# Side-chain changes in a nanobody against an MBL fold metallo-hydrolase

An aspartate in a surface loop marks this site on the target, an MBL fold metallo-hydrolase. Around it lie exposed backbone groups, a helix bearing a methionine and a proline, and several charged side chains. All structures and binding effects described here are computed, and none has been tested by experiment.

Target sequence: MTITFLGTGTSQGVPVIACDCAVCHSQDPKDQRLRTSILISTNEQNIVIDTGPDFRQQMLRENVQRLDAVVFTHEHKDHVAGMDDIRAFNFKQKEDMNVFATDRVQEAIKREFPYIFSENKYPGVPLVRLNTISNQPFDINGIEFTPIDVMHYKMPVYGFRIKDFSYITDCNYIPPKEKDKIRGTKVLVIDALRKEKHISHFNLEEAIALIKEMEVEQAYLIHISHLFGKYADEMPKLPDGIELAYDGLKLTI

Starting nanobody sequence: QVQLVETGGGLVQPGGSLRLSCTASGFTFSFSSINWVRQAPGKGLEWLSSIRGSGMFTLYADSVKGRFTISRDNAKNTLYLQMNSLQPDDTAVYFCAKGEPRSPFTVIAYWGQGTQVTVSS

Co-folded model of the target and the binder:
């Protein structure tokens, strides 16, 4: 199973539009962060978690030739705004795209992309098959996903566990019962927005504390803001087994 | 049981090159930062270089930057140190070393036996 980090940045990305800070003017490619998303490649299948505003650019960068499913964590614009571009795969694959989302996320997608779900569809619009998920394991073509129900301030959102890999973004609180789904994971991806506290995301200190509590062997920090610092400056400060993710990073699990 | 075994030491003339290897077992090599450390005769331990588990981040002491290159092959559980432009003051026992998981990578808990490097005419 290969995990590709399609984007590792906040809703604003890095660099932030019109920002003069040293991070946003960094020449290090690892300080250029598209909106948070991952690609899961296993058994000759490609599954994307979240189609943010950079989805087209991310698919082109990784030369993705086939997409088998899309899974949504939640309905914020930085996670759904690029969904229209799945139509390139409809044309190439001559089939509907399987989209996995909660009822709440499906309603938000219908409001954002009403033309996809209209009774009188224009030819060439994206073709999607909605698959409703809940806080129960579900299967995508023999690949089991276990949702991890977490909090993004007052909004419940999903992380996902697939075998020995756990992916959680846009999170500031994990209920103790949901933490049991993380235990024994080999690799954890968790959000760490910045060093200062935030109402809806873990900060660096909170993310490290969770990684230590769960006794995770290898963790990657995602959803990084320009307030976190430069990749080259921050990597030496992280504990062993905790790494700052970056766009284009690939993991073999 | 964590094991680290260094090889590739020997005698080399000033200006010469040498490649050290460290074979690892008893832990998940690809998840662990690994270090090179040396001890010159009659001197204390000197940290030289570190590499993160993925191999995508490296760090060097000023004394060796530009002359030494750390690398790893996670498929072979092997760490390397390429040493170029060697001088007599590089004469030392060279160790590979690691810390505990989720601890600062500079806090060493496990050591190899070391390999002798001698730079002399």
């Amino acid at each position: 199973m290969t995990i590709t980090f399609l984007g590792t940045g906040t809703s604003q990305g890095v660099p932030v539009i019109a920002c003069d800070c040293a991070v946003c003017h960094s020449q290090d490619p690892k300080d250029q962060r598209l909106r948070t998303s991952i690609l899961i490649s296993t058994n000759e299948q490609n599954i994307v978690i979240d189609t943010g505003p950079d989805f087209r650019q991310q698919m082109l960068r990784e030369n993705v030739q086939r997409l088998d499913a899309v899974v949504f964590t939640h309905e914020h614009k930085d996670h759904v705004a690029g969904m229209d571009d799945i139509r390139a795969f409809n044309f190439k694959q001559k089939e509907d795209m399987n989209v996995f989302a909660t009822d709440r996320v499906q309603e938000a997608i219908k409001r954002e992309f009403p033309y996809i779900f209209s009774e009188n569809k224009y030819p060439g619009v994206p073709l999607v098959r909605l698959n409703t998920i809940s806080n129960q394991p579900f299967d995508i073509n023999g690949i089991e996903f276990t949702p991890i129900d977490v909090m993004h301030y007052k909004m419940p959102v999903y992380g996902f566990r697939i075998k020995d890999f756990s992916y959680i973004t846009d999170c500031n609180y994990i209920p103790p019962k949901e933490k049991d789904k993380i235990r024994g994971t080999k690799v954890l991806v968790i959000d760490a927005l910045r060093k200062e506290k935030h109402i809806s995301h873990f900060n660096l200190e909170e993310a490290i504390a969770l990684i230590k509590e769960m006794e995770v062997e290898q963790a990657y920090l995602i959803h990084i803001s320009h307030l976190f610092g430069k990749y080259a400056d921050e990597m030496p400060k992280l504990p062993d087994g905790i790494e700052l993710a970056y766009d284009g990073l690939k993991l073999t699990i | 049981q964590v094991q680290l075994v260094e090889t590739g030491g020997g005698l080399v003339q000033p200006g010469g090159s040498l490649r050290l290897s460290c074979t690892a077992s008893g832990f998940t090599f690809s998840f662990s930062s690994i270090n090179w450390v040396r001890q010159a005769p009659g001197k204390g331990l000197e940290w030289l270089s570190s590499i993160r588990g993925s191999g995508m981040f490296t760090l060097y002491a000023d004394s060796v930057k530009g002359r030494f290159t750390i690398s790893r092959d996670n498929a072979k559980n092997t760490l390397y140190l390429q040493m170029n432009s060697l001088q007599p003051d590089d004469t030392a026992v060279y160790f590979c070393a690691k810390g505990e998981p989720r601890s600062p990578f500079t806090v060493i808990a496990y050591w190899g036996q070391g390999t002798q490097v001698t730079v002399s005419s």

Residues are numbered sequentially along each chain, not by an antibody scheme, and the target's aspartate is Asp240. The nanobody meets the site with its binding loops, CDR1, CDR2 and CDR3. Every change is made in the nanobody, and each candidate is compared with the parent sequence, the best design so far.

1. S33K and S54T alter Ser33 in CDR1, which hydrogen-bonds to target Asp240 through both backbone and side chain, and Ser54 in CDR2, which grazes target Glu243. In simulations of the complex, this candidate is predicted to bind less favorably than the parent sequence. No reliable pose emerges. Lysine may fit poorly despite its complementary charge, but either change could be responsible.

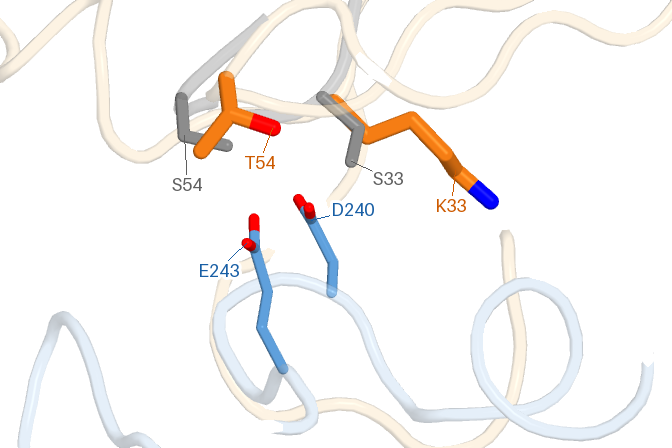
S33K and S54T beside target Asp240 and Glu243, with old side chains in gray, new ones in orange and target residues in blue. Dashes in these pictures mark polar contacts in a single prediction; only those that persist from model to model count as bonds in the text.

2. R102G removes a CDR3 arginine that lies against target Ile211, Lys212 and Glu215 and hydrogen-bonds to the backbones of Val216 and Asp240. With R102G applied, binding is predicted to be reduced. The new contacts are uncertain, but glycine has no side chain to cover that surface and may also loosen the loop.

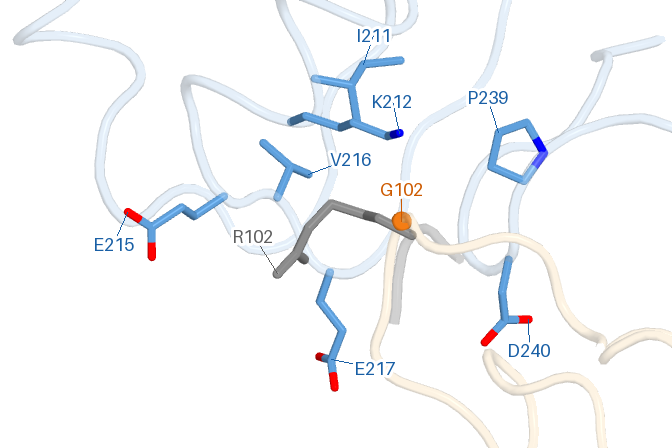
R102G with target residues including Ile211, Lys212, Glu215, Val216 and Asp240.

3. R102N puts a short, neutral amide in place of the same arginine, which spans target Ile211, Val216 and Asp240. Our model suggests that R102N hinders recognition of the target. The pose is again unresolved. Together with glycine, this suggests that the position benefits from arginine's reach, its charge, or both.

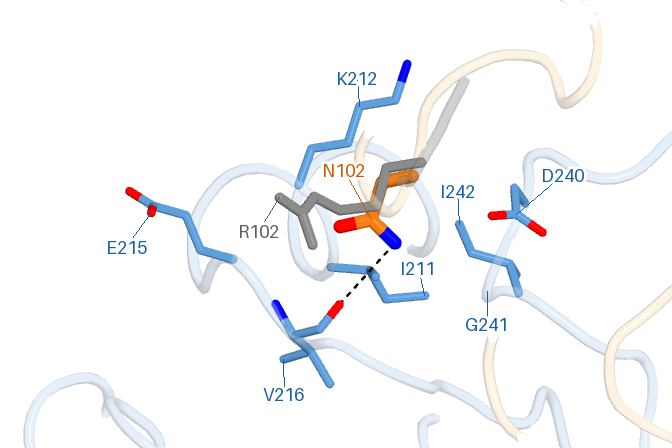
R102N near target Ile211, Lys212, Glu215, Val216 and Asp240.

4. T28V and F57N replace Thr28 in CDR1, which only brushes target Glu217, and Phe57 in CDR2, which rests on target Ala232, Met235 and Pro236. This candidate is computed to bind less favorably than the parent sequence and cannot be placed with confidence. A polar asparagine probably suits that nonpolar patch poorly, although T28V may contribute.

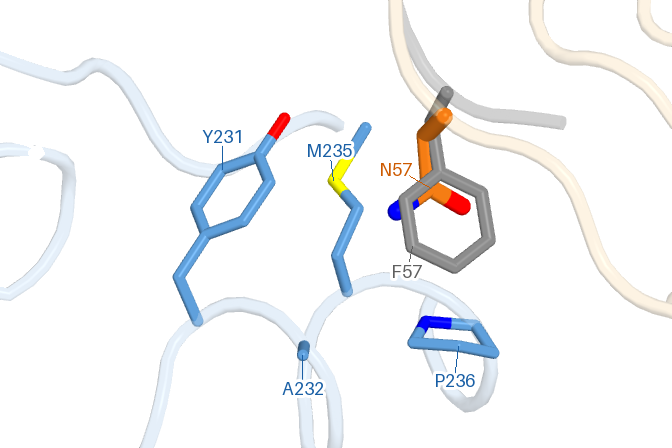
F57N beside target Tyr231, Ala232, Met235 and Pro236.

5. T28K and F57L change the same pair, the threonine near target Glu217 and the ring lying on the target's Met235 helix. With both applied, predicted binding is greatly reduced, and the starting design remains the parent sequence. There is no dependable pose to inspect. Leucine is hydrophobic but lacks a flat aromatic face, so shape may matter, though its effect cannot be separated from the lysine's.

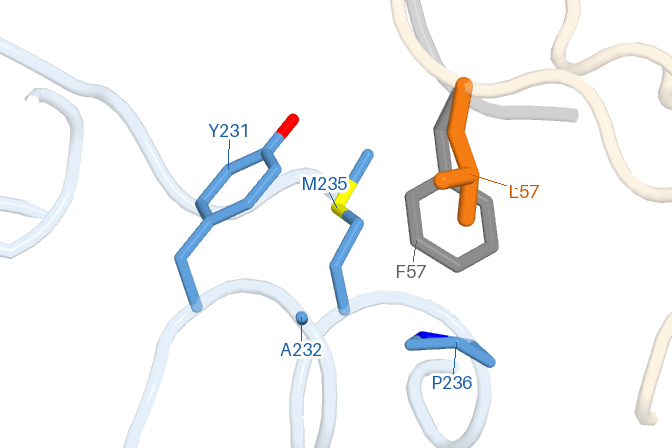
F57L beside target Tyr231, Ala232, Met235 and Pro236.

6. F31W enlarges the CDR1 ring that sits against target Val187, Glu217 and Gln218. Our model suggests that F31W enhances recognition, and this candidate becomes the parent sequence. Trp31 touches the same residues, and its broader indole plausibly covers them better. Elsewhere, nanobody Arg52 gains a salt bridge to target Glu243 and loses a hydrogen bond to the backbone of target Met235. Nanobody Phe57 now reaches target Tyr231, while nanobody Phe105 leaves target Pro236.

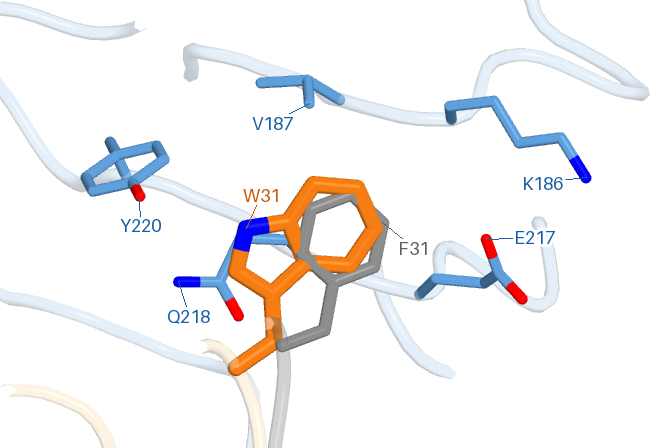
F31W with target Lys186, Val187, Glu217, Gln218 and Tyr220.

7. S33G removes the serine side chain whose hydroxyl hydrogen-bonds to target Asp240. In simulations, the S33G candidate is predicted to bind more favorably than the parent sequence, and the change is kept. Gly33 retains the backbone hydrogen bond to the aspartate, and nanobody Phe105 now presses against that same residue. Extra room or backbone freedom may be worth more here than the hydroxyl's bond.

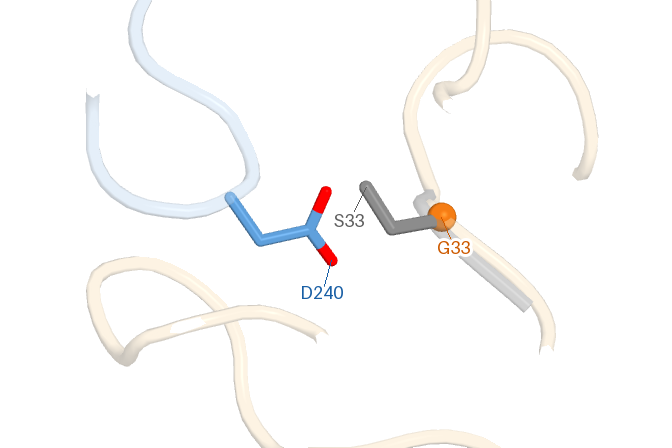
S33G next to target Asp240.

8. S103E and F105L alter CDR3, where Ser103 forms a backbone-to-backbone hydrogen bond with target Asp240 and Phe105 leans on it. With both applied, binding is expected to be enhanced, and both pass into the parent sequence. Glu103 and Leu105 make the same contacts as their predecessors, so the contacts do not explain the gain, and neither change can be credited alone.

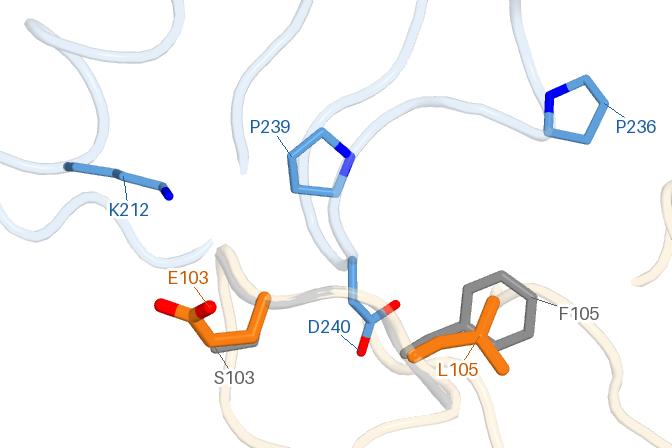
S103E and F105L with target Lys212, Pro236, Pro239 and Asp240.

9. F57Y adds a hydroxyl to the ring lying on target Tyr231, Ala232, Met235 and Pro236. Our model suggests that F57Y hinders recognition, so phenylalanine stays. Tyr57 loses target Ala232 but keeps the other contacts, and nanobody Trp31 picks up target Lys186. The hydroxyl may be awkward to accommodate on this largely nonpolar surface.

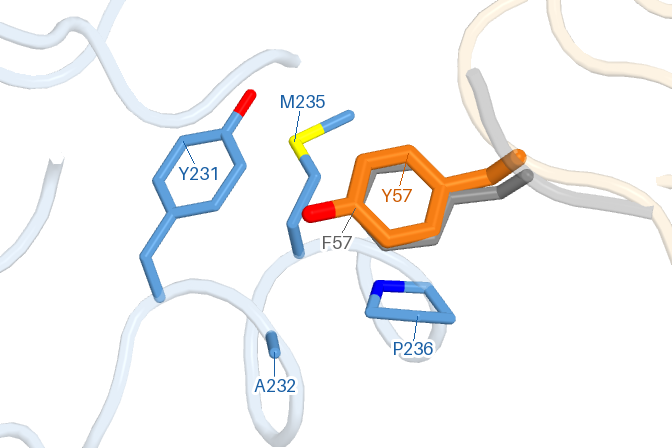
F57Y beside target Tyr231, Ala232, Met235 and Pro236.

10. R52Q replaces a CDR2 arginine that lies along target Met235, hydrogen-bonds to the backbones of Leu238, Pro239 and Ile242, and pairs with the charge of Glu243. From the simulated complex, this candidate is expected to bind far less favorably than the parent sequence. Gln52 touches target Met235 and bonds to its backbone, and nanobody Trp31 gains target Lys186, but the loop hydrogen bonds and salt bridge disappear. Glutamine probably lacks the length and charge to replace them.

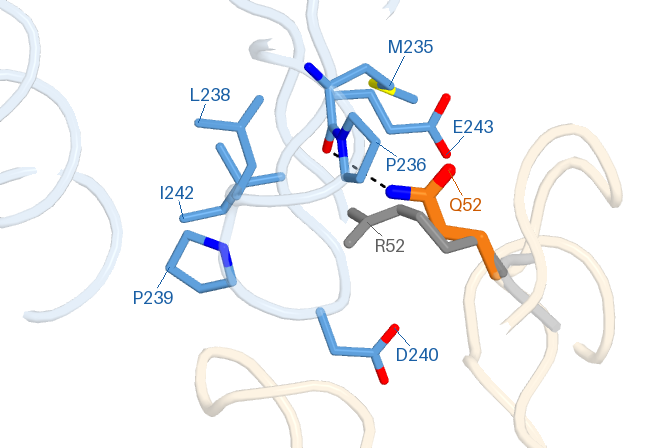
R52Q with target residues including Met235, Leu238, Pro239, Ile242 and Glu243.

11. R52L substitutes a branched hydrocarbon for the arginine that engages the target's loop backbone and Glu243. With R52L applied, predicted binding falls sharply. No trustworthy pose results, but leucine's side chain can form neither hydrogen bonds nor a salt bridge, a likely reason for the loss.

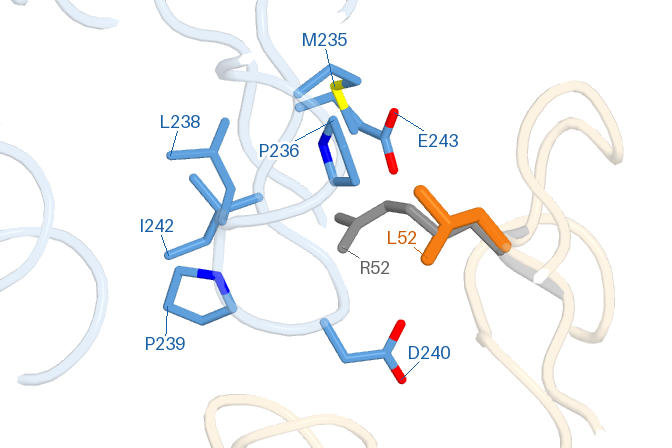
The R52L variant laid onto the parent's pose, near target Met235, Leu238, Pro239, Ile242 and Glu243.

12. G33R and R52W change both the glycine whose backbone bonds to target Asp240 and the arginine that links target Met235, the loop backbone and Glu243. Our model suggests that the pair leaves recognition about the same, and the parent sequence stays. Arg33 forms a salt bridge with target Asp240, while Trp52 lies on target Met235 and Glu243. Nanobody Trp31 trades target Glu217 for Lys186 and gains hydrogen bonds to Gln218 and the Thr252 backbone, and nanobody Met56 loses target Lys30. The new interactions may offset those lost with Arg52, although neither change is tested alone.

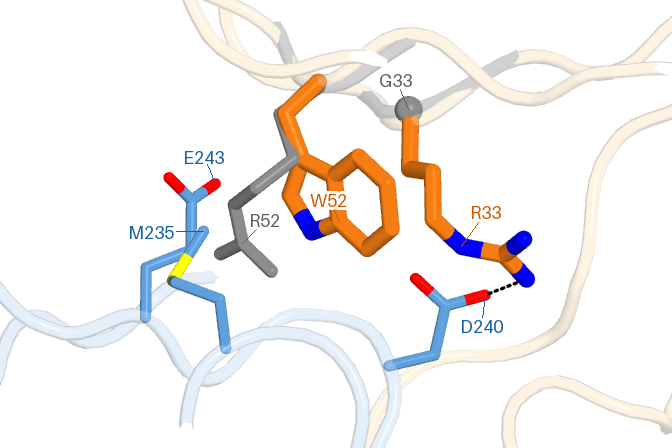
G33R and R52W with target Met235, Asp240 and Glu243, the parent laid onto the new pose.

13. R52H places a compact imidazole where arginine reaches the target's loop backbone and Glu243. In simulations, this candidate is predicted to bind much less favorably than the parent sequence. Its placement is uncertain, but histidine is shorter and mostly uncharged, so it probably cannot bridge the same groups.

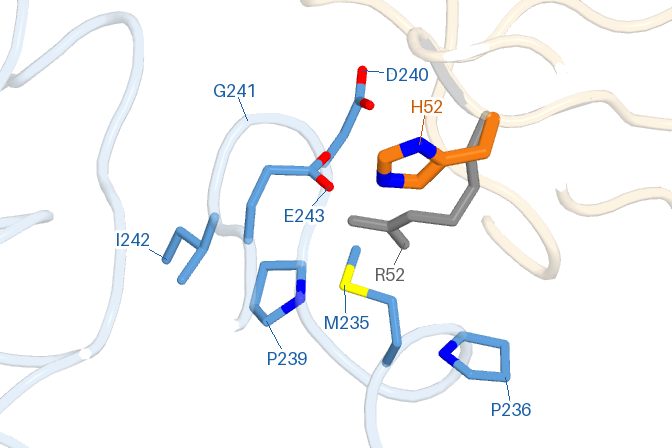
The R52H variant laid onto the parent's pose, near target Met235, Pro239, Asp240, Ile242 and Glu243.

14. S32E lengthens a CDR1 serine that makes only glancing contact with target Asp240. With S32E applied, binding is predicted to be greatly reduced. The model settles on no clear pose. Crowding and repulsion between the new carboxylate and the aspartate are both plausible causes.

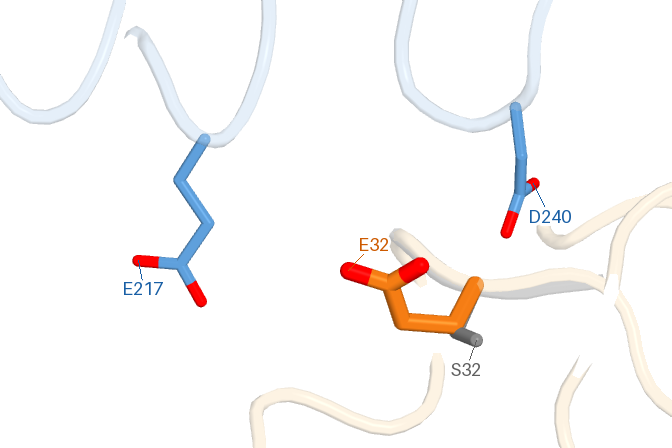
The S32E variant laid onto the parent's pose, near target Glu217 and Asp240.

15. R52Y puts a phenol ring in place of the arginine contacting target Met235, the loop backbone and Glu243. Our model suggests that R52Y severely hinders recognition, and it yields no reliable pose. An aromatic ring alone seems unable to replace arginine's polar network, which hints that the earlier tryptophan relies on its own shape or on the accompanying Arg33.

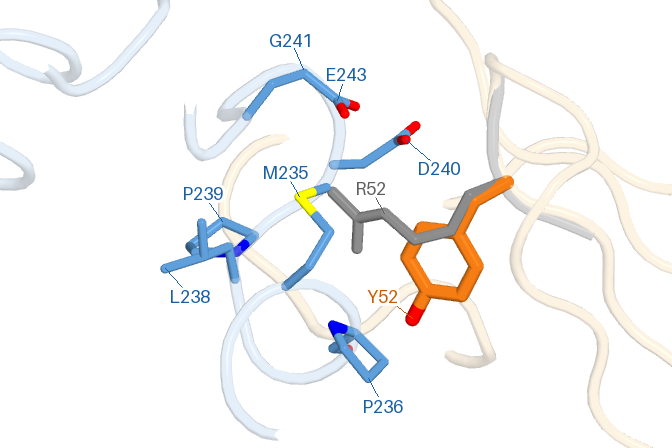
The R52Y variant laid onto the parent's pose, near target Met235, Leu238, Pro239, Asp240 and Glu243.

The best design overall is candidate 8, carrying F31W, S33G, S103E and F105L. Its interface is modeled with confidence, and it is predicted to bind far better than the starting design.

Final sequence: QVQLVETGGGLVQPGGSLRLSCTASGFTFSWSGINWVRQAPGKGLEWLSSIRGSGMFTLYADSVKGRFTISRDNAKNTLYLQMNSLQPDDTAVYFCAKGEPREPLTVIAYWGQGTQVTVSS

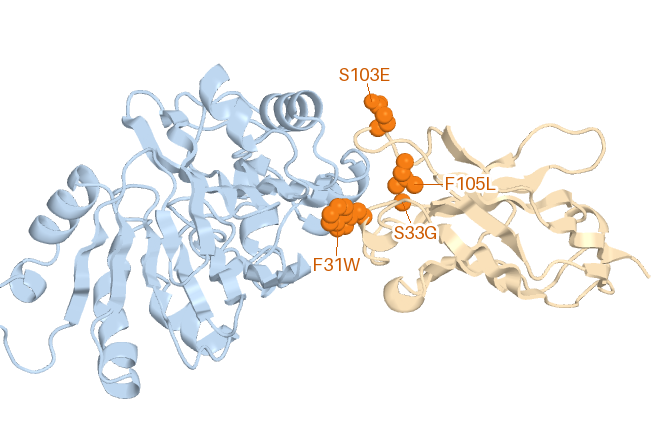
The whole final complex, with the target in pale blue, the nanobody in pale orange and side chains that differ from the start as orange spheres.

The predictions favor a nanobody that holds target Asp240 through backbone hydrogen bonds from positions 33, 102 and 103, with long, positive side chains nearby. Nanobody Arg52 engages the target's loop backbone and Glu243, while nanobody Arg102 extends toward target Ile211 and Val216. Aromatic rings cover the flanks, with tryptophan preferred at 31, against target Val187, Glu217 and Gln218, and phenylalanine at 57, on the target's Met235 helix. Glycine is favored over serine at 33, and Glu103 and Leu105 are supported as a pair.

The predictions argue against shortening Arg102, adding a hydroxyl to Phe57 or placing glutamate at 32. They also strongly disfavor every lone replacement of Arg52 examined, and only tryptophan combined with Arg33 comes out about level.